The target is a bacterial tautomerase, a member of an enzyme family that moves a proton within small molecules. The chain modelled here, which may be one domain of a longer protein, is: MIATPCPQSKTTDINPHGQKGKSMPFVTVKMLDGRTPEQKRRLVSAITDAVVEICGAKPEGTMVVIEDIARDHWSRGGVMISDR

The binder is a 93-residue minibinder, which starts as: MEEEKEKIIYYKRANLFLFRRWKDVEKIAEEFADEMEKETGEEVIIIEIEIDGDGYMFALLFDDDEGDFEKRFKALKKVAKKYGIENVELRED

A model of the two together, with the target as the first chain:
Amino acid sequence: MIATPCPQSKTTDINPHGQKGKSMPFVTVKMLDGRTPEQKRRLVSAITDAVVEICGAKPEGTMVVIEDIARDHWSRGGVMISDR
Amino acid sequence: MEEEKEKIIYYKRANLFLFRRWKDVEKIAEEFADEMEKETGEEVIIIEIEIDGDGYMFALLFDDDEGDFEKRFKALKKVAKKYGIENVELRED
Repeated sequence: MIATPCPQSKTTDINPHGQKGKSMPFVTVKMLDGRTPEQKRRLVSAITDAVVEICGAKPEGTMVVIEDIARDHWSRGGVMISDR
Repeated sequence: MEEEKEKIIYYKRANLFLFRRWKDVEKIAEEFADEMEKETGEEVIIIEIEIDGDGYMFALLFDDDEGDFEKRFKALKKVAKKYGIENVELRED
């Protein structure tokens, strides 16, 4: 397990200074299926704000893609969420 | 200046709470979700947010868009305190 919250792949590219933000972040959101289009609109809005704040990105250059995962395509401990 | 401590940001419009600067969040995200479900009685969805080239974050989302905000936010602060997090911020819009 090597996951970290907003890890630093480069020391200044994810920074609190605010001067880094010229990149075009590509954000992928994985979640269980079931959200409505309206929920998704609010979700991407909130995630964009978070990425802008945390990574110093520009909102207009921040791309967010949602991957809906069916409950029978997502497992934990070898058991599909659909079987729980 | 932004805080250097661990914090949780609750985005009210999306019913989403995001873990910031939380060490080992992957390890504890499931436990936190379980505690939130126990405290609120509502299903909580774990969301993985991958930022290409920069890493990833975890967030939790309440499954029901129409839930009770006051109950949710109170529960969030209570559960966060169990994990030593006093800084829980609310984003109204």

Everything below, structures and outcomes alike, is computed: each outcome is a predicted change in binding, not a measured one.

In the starting model, the binder lays one edge strand alongside a strand of the target. Binder residues E48, E50 and D52 form backbone-to-backbone hydrogen bonds with target residues K30, T28 and F26. Next to this seam, binder I47 packs on target L43. Binder R13 reaches a target helix, where it contacts S45 and A46 and forms a salt bridge with D49. Around the rim, charges pair up: binder E30 with target R76, E43 with R71, D63 with R35, D65 with R42, and R91 with E53. Binder Y11, L16, R20 and M57 add packing against the target's helices.

Each variant is compared with the baseline, meaning the best design so far. A variant predicted to be better becomes the new baseline.

## Variant 1: positions 43, 47 and 50

The mutations are E to D at position 43, I to L at position 47 and E to D at position 50. Together they leave the binder's predicted hold on the target looser than the baseline's. D43 loses the salt bridge to target R71, and D50 loses the one to K30 while keeping its backbone pairing with T28. L47 packs on V29 instead of L43. Aspartate is shorter than glutamate, which may explain the lost salt bridges, but the three mutations are not separated here. The baseline stays.

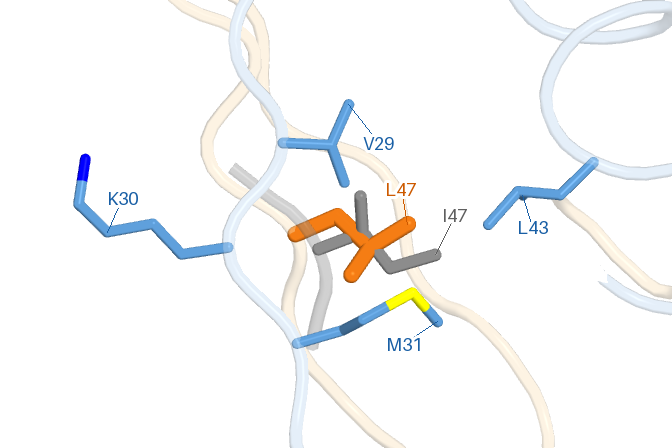
Close-up of I47L, with the old side chain in gray, the new one in orange and target residues V29, K30, M31 and L43 in blue. Each close-up shows one of several predicted models, with close polar atoms joined by dashes; a bond that most other predictions lack is treated as absent in the text.

## Variant 2: position 47

I to L at position 47, now alone, is predicted to be neutral with respect to affinity for the target. L47 packs on target V29, M31 and L43, while binder M57 loses its packing on I54. Both side chains are hydrophobic and of similar size, which probably explains the small effect. This mutation alone therefore seems unlikely to account for the previous result. The baseline is unchanged.

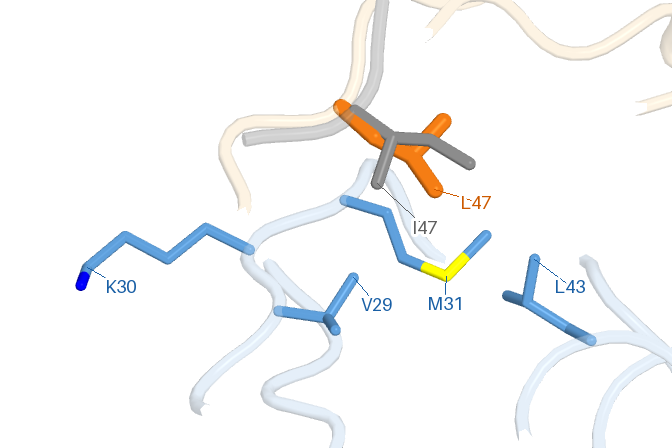
Close-up of I47L beside target residues V29, K30, M31 and L43.

## Variant 3: positions 47 and 50

With I to E at position 47 and E to A at position 50, the binder is predicted to underperform the baseline by a wide margin. The model finds no reliable placement for this variant, so its contacts cannot be compared. In the baseline, I47 lies against hydrophobic L43 and E50 pairs with K30. A charge at position 47 probably suits that greasy surface poorly, though the loss of E50 may matter as well. The baseline stays.

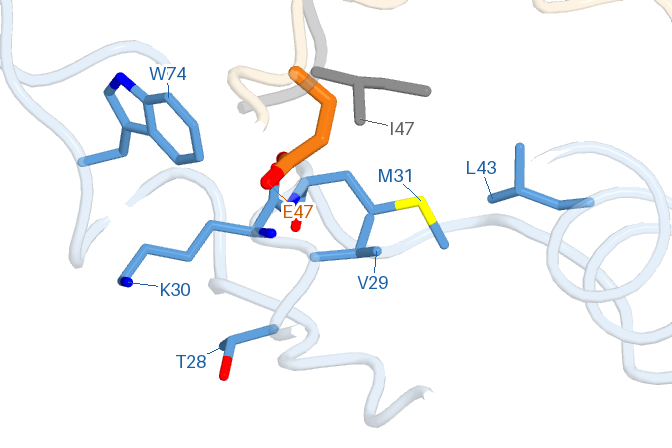
Close-up of I47E, laid onto the earlier design's pose, with target residues T28, V29, K30, M31, L43 and W74.

## Variant 4: positions 13, 14 and 45

The mutations are R to Q at position 13, A to I at position 14 and I to Y at position 45. They leave the predicted hold on the target much looser than before, again without a trustworthy pose. The baseline's R13 hydrogen-bonds to S45 and forms a salt bridge with D49, A14 packs on R42, and I45 only grazes R35. Glutamine has no charge to offer D49, a plausible part of the loss, but any of the three could contribute. The baseline is kept.

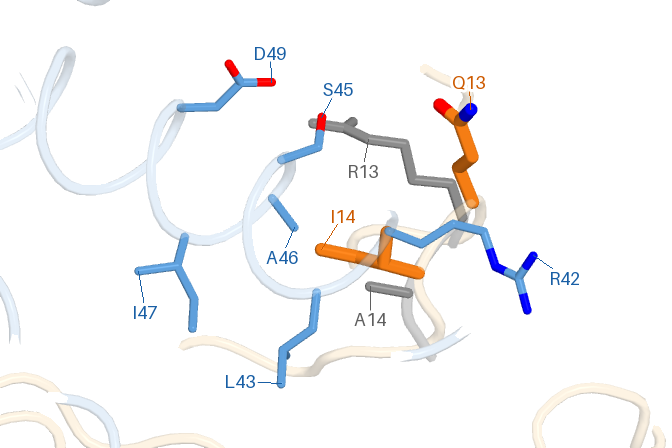
Close-up of R13Q and A14I, laid onto the earlier design's pose, with target residues R42, L43, S45, A46, I47 and D49.

## Variant 5: position 43

The E to Q substitution at position 43 is predicted to be neutral with respect to affinity. Glutamine is uncharged, so the salt bridge to target R71 disappears and only a slight touch remains. Elsewhere, binder I45 gains packing on L32, while R13 loses its packing on S45. The inference is that the bridge to R71 contributes little on its own. The baseline does not change.

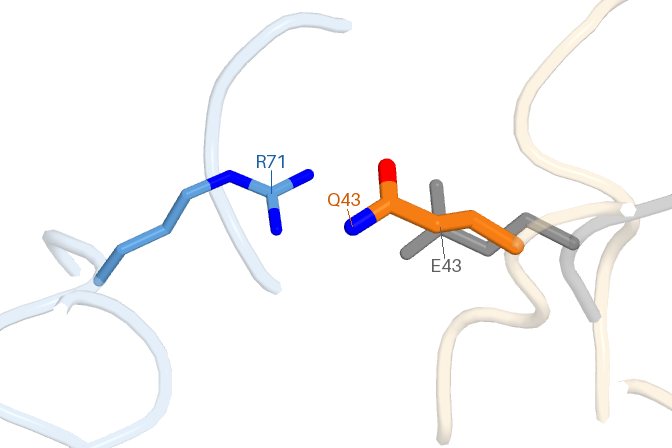
Close-up of E43Q beside target residue R71.

## Variant 6: positions 13, 47 and 65

With R to L at position 13, I to T at position 47 and D to A at position 65, the binder is expected to fall far short of the baseline. No dependable pose emerges. Two of the mutations remove charges that the baseline pairs with the target, R13 with D49 and D65 with R42, and this may be part of the cause. The third swaps a hydrophobic side chain for a smaller, more polar one. Their shares cannot be told apart, and the baseline stays.

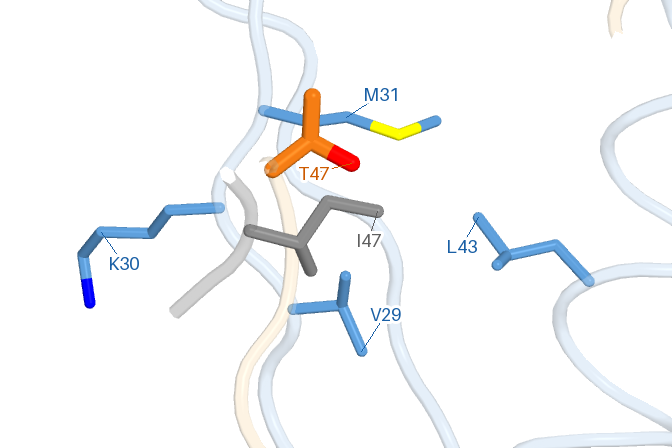
Close-up of I47T, laid onto the earlier design's pose, with target residues V29, K30, M31 and L43.

## Variant 7: position 45

I to F at position 45 leaves the predicted hold on the target about as it was. I45 only brushes R35, whereas F45 packs on L32 and R71. Binder I49 and M57 also gain packing, on V29 and P5, but I47 loses its contact with L43. These gains and losses may roughly cancel. The baseline is unchanged.

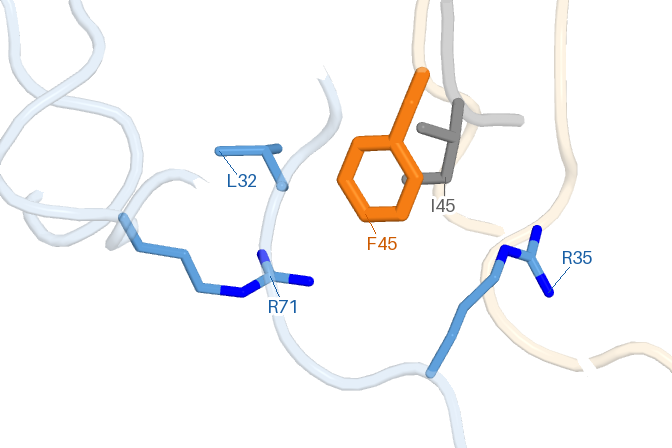
Close-up of I45F beside target residues L32, R35 and R71.

## Variant 8: positions 55, 91 and 93

The combined substitution of G to M at position 55, R to K at position 91 and D to Q at position 93 is predicted to enhance affinity for the target. Glycine has no side chain, and G55 barely meets P7; M55 packs on C6 and K22. K91 keeps the salt bridge to E53, as expected when one positive charge replaces another. Q93 makes no steady contact. The new packing at position 55 is the clearest local change, but no variant isolates it. All three mutations carry forward into the new baseline.

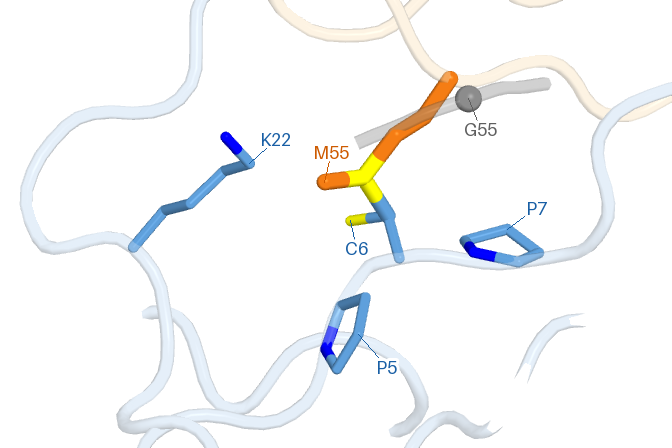
Close-up of G55M beside target residues P5, C6, P7 and K22.

## Variant 9: positions 19, 21 and 52

With F to L at position 19, R to N at position 21 and D to A at position 52, the binder is predicted to do far worse than the baseline. D52 forms a salt bridge with target K22, and its side chain hydrogen-bonds to the backbone of F26. A52 keeps only the backbone pairing with F26 and some packing on P7, and the pose shifts. Alanine can supply neither lost interaction. Positions 19 and 21 touch nothing on the target before or after, though they could still matter within the binder. The baseline stays.

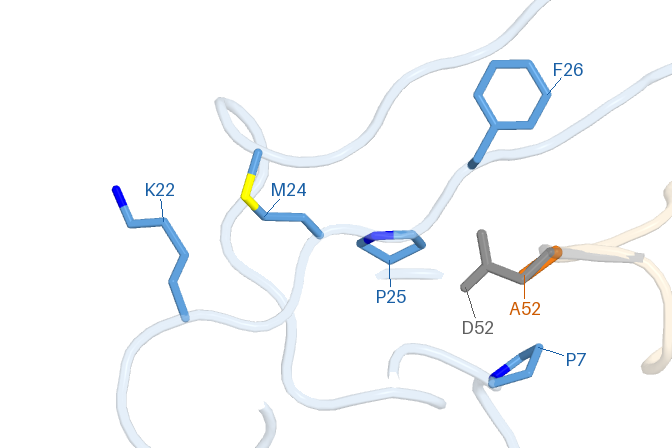
Close-up of D52A beside target residues P7, K22, M24, P25 and F26.

## Variant 10: positions 49 and 91

I to M at position 49 and K to E at position 91 together leave the predicted hold looser than the baseline's. M49 keeps its packing on the target's own I47 and adds V29. E91 loses the salt bridge to target E53, understandably, since both are now negative. Binder E50 also loses its bridge to K30. The charge reversal is the likelier cause, but the pair is not separated. The baseline is kept.

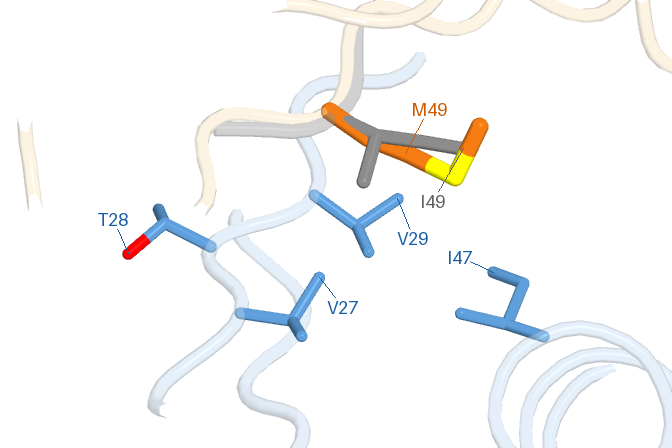
Close-up of I49M beside target residues V27, T28, V29 and I47.

## Variant 11: positions 52 and 65

The D to E substitution at position 52, joined by D to T at position 65, is predicted to reduce affinity sharply. E52 keeps its charge yet loses the salt bridge to K22 and the side-chain hydrogen bond to F26, so the extra length may be what fits badly. T65 loses the bridge to R42. The pose also shifts, and binder R13 loses its backbone hydrogen bond to R42. Blame cannot be divided between the two, and the baseline stays.

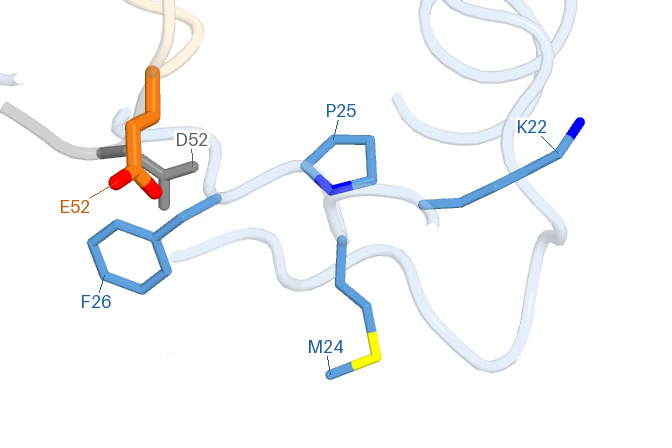
Close-up of D52E beside target residues K22, M24, P25 and F26.

## Variant 12: position 48

With E to M at position 48, the binder is predicted to outbind the baseline. E48 forms a salt bridge with target K30; M48 gives that up, packs on K30 instead and keeps the backbone pairing. The pose shifts, and target D13 gains three partners: a salt bridge from R20, a hydrogen bond from the backbone of R21, and packing from M55. Methionine may simply lie well along lysine's hydrocarbon chain. The mutation carries forward into the new baseline.

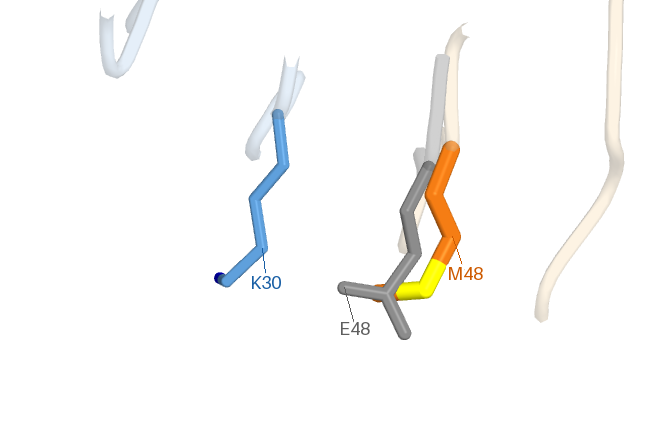
Close-up of E48M beside target residue K30.

## Variant 13: positions 18, 52 and 54

L to N at position 18, D to I at position 52 and D to E at position 54 leave the predicted hold far looser than the baseline's, with no pose to rely on. In the baseline, L18 and D54 make only slight contact with the target, while D52 pairs with K22 and hydrogen-bonds to F26. Isoleucine has no charge for K22, a likely contributor, though the other two mutations are not excluded. The baseline stays.

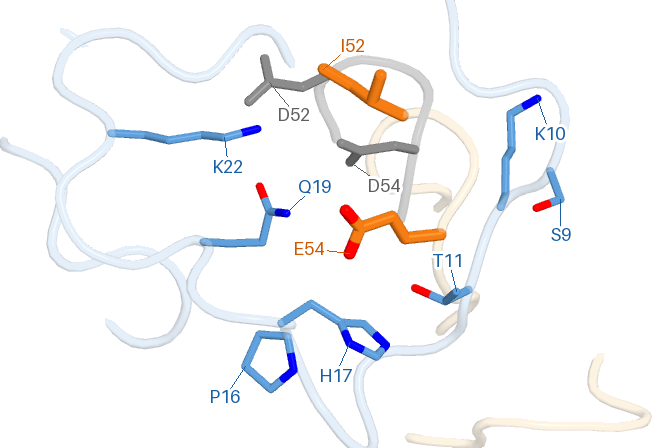
Close-up of D52I and D54E, laid onto the earlier design's pose, with target residues S9, K10, T11, P16, H17, Q19 and K22.

## Variant 14: positions 20 and 32

The R to E substitution at position 20, made with F to M at position 32, is predicted to reduce affinity for the target. R20 packs on I54 and forms a salt bridge with D13. E20 keeps the packing but loses the bridge, as a negative charge facing D13 should. The pose shifts, and R21, M55 and M57 lose their contacts with D13 too. Position 32 never touches the target, but its effect is not isolated. The baseline is kept.

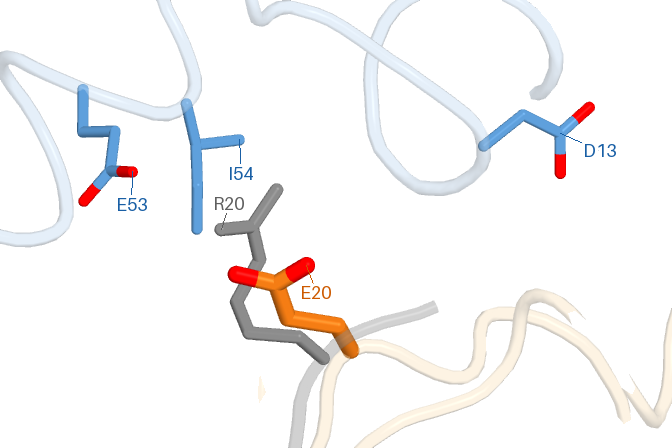
Close-up of R20E beside target residues D13, E53 and I54.

## Variant 15: position 61

With L to Q at position 61, the binder is predicted to underperform the baseline badly. Locally the exchange looks mild: L61 packs on target R35, and Q61 hydrogen-bonds to it. But the pose shifts, R20 and R21 lose their hold on D13, and I51 loses its packing on V51. The contact at position 61 does not explain so large a drop; a polar side chain may be unwelcome there for reasons the contacts do not show. The baseline stays.

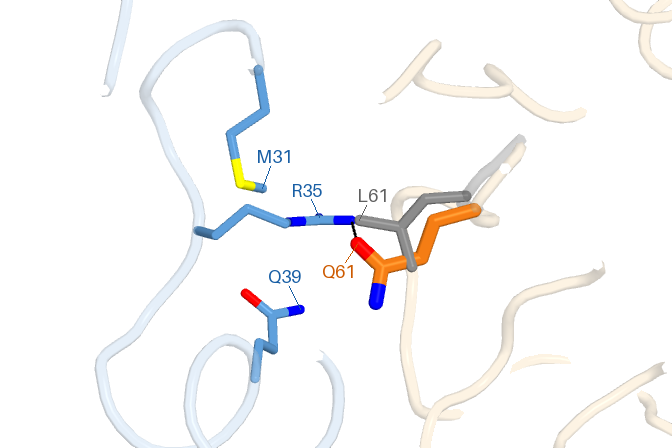
Close-up of L61Q beside target residues M31, R35 and Q39.

## Variant 16: positions 47 and 65

I to V at position 47 and D to P at position 65 leave the binder's predicted hold on the target tighter than the baseline's. The local contacts do not show why: V47 keeps M31 but loses L43, and P65 keeps Q39 but loses the salt bridge to R42. Elsewhere, R13 gains side-chain hydrogen bonds to S45 and Y11 gains packing on A50, which may compensate. Which mutation helps is unresolved. Both carry forward into the new baseline.

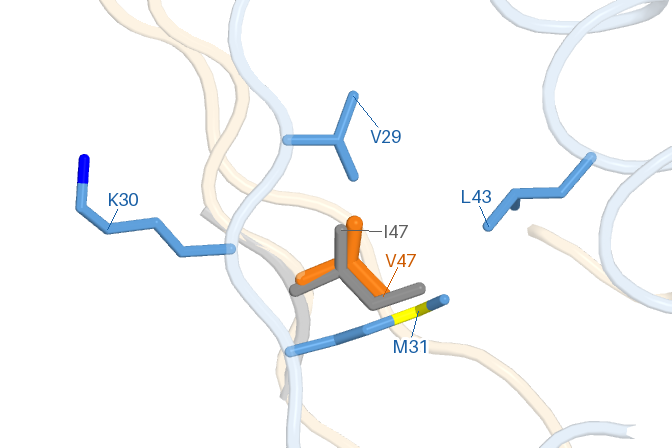
Close-up of I47V beside target residues V29, K30, M31 and L43.

## Variant 17: positions 23, 30 and 46

The joint substitution of K to I at position 23, E to D at position 30 and I to V at position 46 is predicted to reduce affinity. E30 bridges both R76 and R84; D30, which is shorter, holds only R76. V46 gains packing on W74, and I23 touches nothing. The pose shifts, and R20 and R21 lose their contacts with D13. No single mutation can be blamed, and the baseline stays.

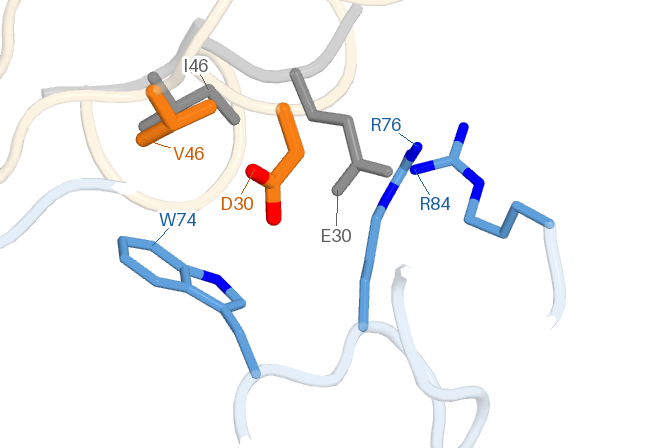
Close-up of I46V and E30D beside target residues W74, R76 and R84.

## Variant 18: positions 13, 56 and 63

With R to K at position 13, Y to K at position 56 and D to E at position 63, the binder is predicted to match the baseline. That is surprising from the contacts. K13 gives up S45, A46 and D49 and barely meets R42, while K56 loses K10, T11 and T12. E63 keeps its salt bridge to R35. New contacts from A14 and L61 to L43, and from D34 to R76, may offset part of this, but the contacts do not settle the matter. The baseline is unchanged.

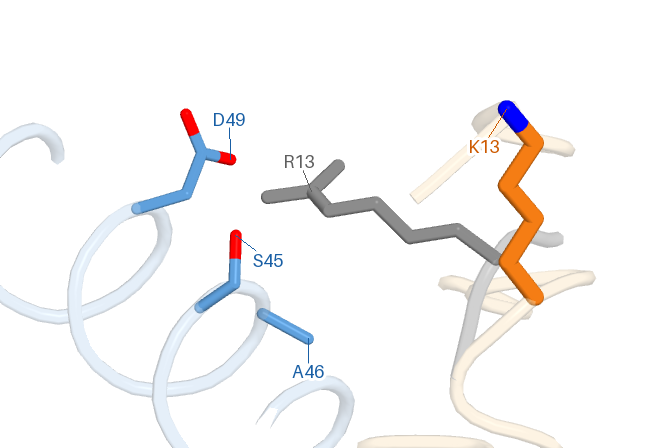
Close-up of R13K beside target residues S45, A46 and D49.

## Variant 19: position 45

I to D at position 45 leaves the predicted hold looser than the baseline's. D45 still packs on L32 and gains salt bridges to R35 and R71, as its negative charge would suggest. Yet R20 and R21 lose their contacts with D13. The new charge pairs apparently do not repay what is lost, and the baseline stays.

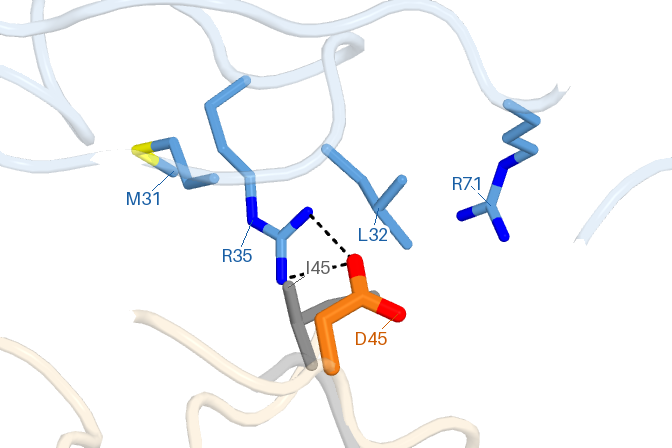
Close-up of I45D beside target residues M31, L32, R35 and R71.

## The best design and what the target wants

The best design is the baseline set by variant 16. It carries V47, M48, M55, P65, K91 and Q93, and is predicted to bind far better than the start: MEEEKEKIIYYKRANLFLFRRWKDVEKIAEEFADEMEKETGEEVIIVMIEIDGDMYMFALLFDDPEGDFEKRFKALKKVAKKYGIENVELKEQ

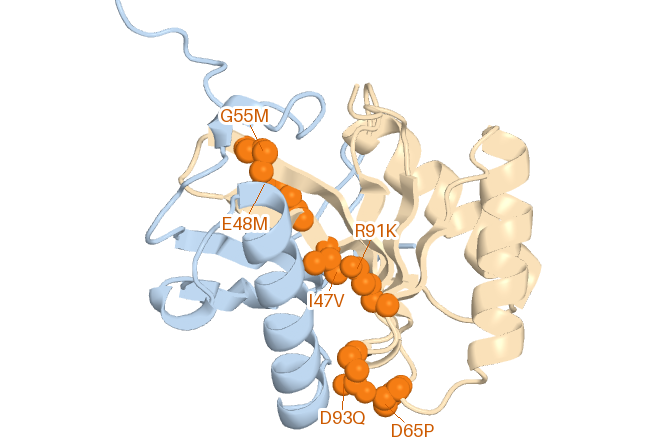
The whole final complex, with the target in pale blue, the binder in pale orange and the side chains that differ from the start as orange spheres.

The predictions favor a binder whose edge strand pairs with target residues 26 to 30 and whose side chains suit each neighbor along it. At position 48, methionine over K30 is preferred to glutamate, the clearest single gain. At position 47, a medium-sized hydrophobic residue works: leucine matches isoleucine, and valine appears in an improved pair, whereas glutamate and threonine appear only in combinations that fail badly. Position 45 accepts isoleucine or phenylalanine, but not aspartate.

Position 52 looks the most demanding. Aspartate meets both K22 and the backbone of F26, and alanine, glutamate and isoleucine all coincide with large losses, though always alongside other mutations. Position 61 favors leucine, since glutamine alone is costly. Methionine at position 55 is promising, but untested by itself.

Charge should complement the target. A positive residue suits position 20, near D13, and position 91, near E53; glutamate at either site accompanies a loss. Not every salt bridge earns its place, however. Losing the one at position 43 costs nothing noticeable, and the one at position 65 is absent from the best design. Position 13 remains uncertain: glutamine and leucine occur in failed combinations, yet lysine occurs in one that holds level.

What to avoid, then, is polarity or charge at positions 47 and 61, negative charge facing D13 or E53, and any change to D52 without strong reason. A new contact is not by itself a sign of better binding, as D45 shows.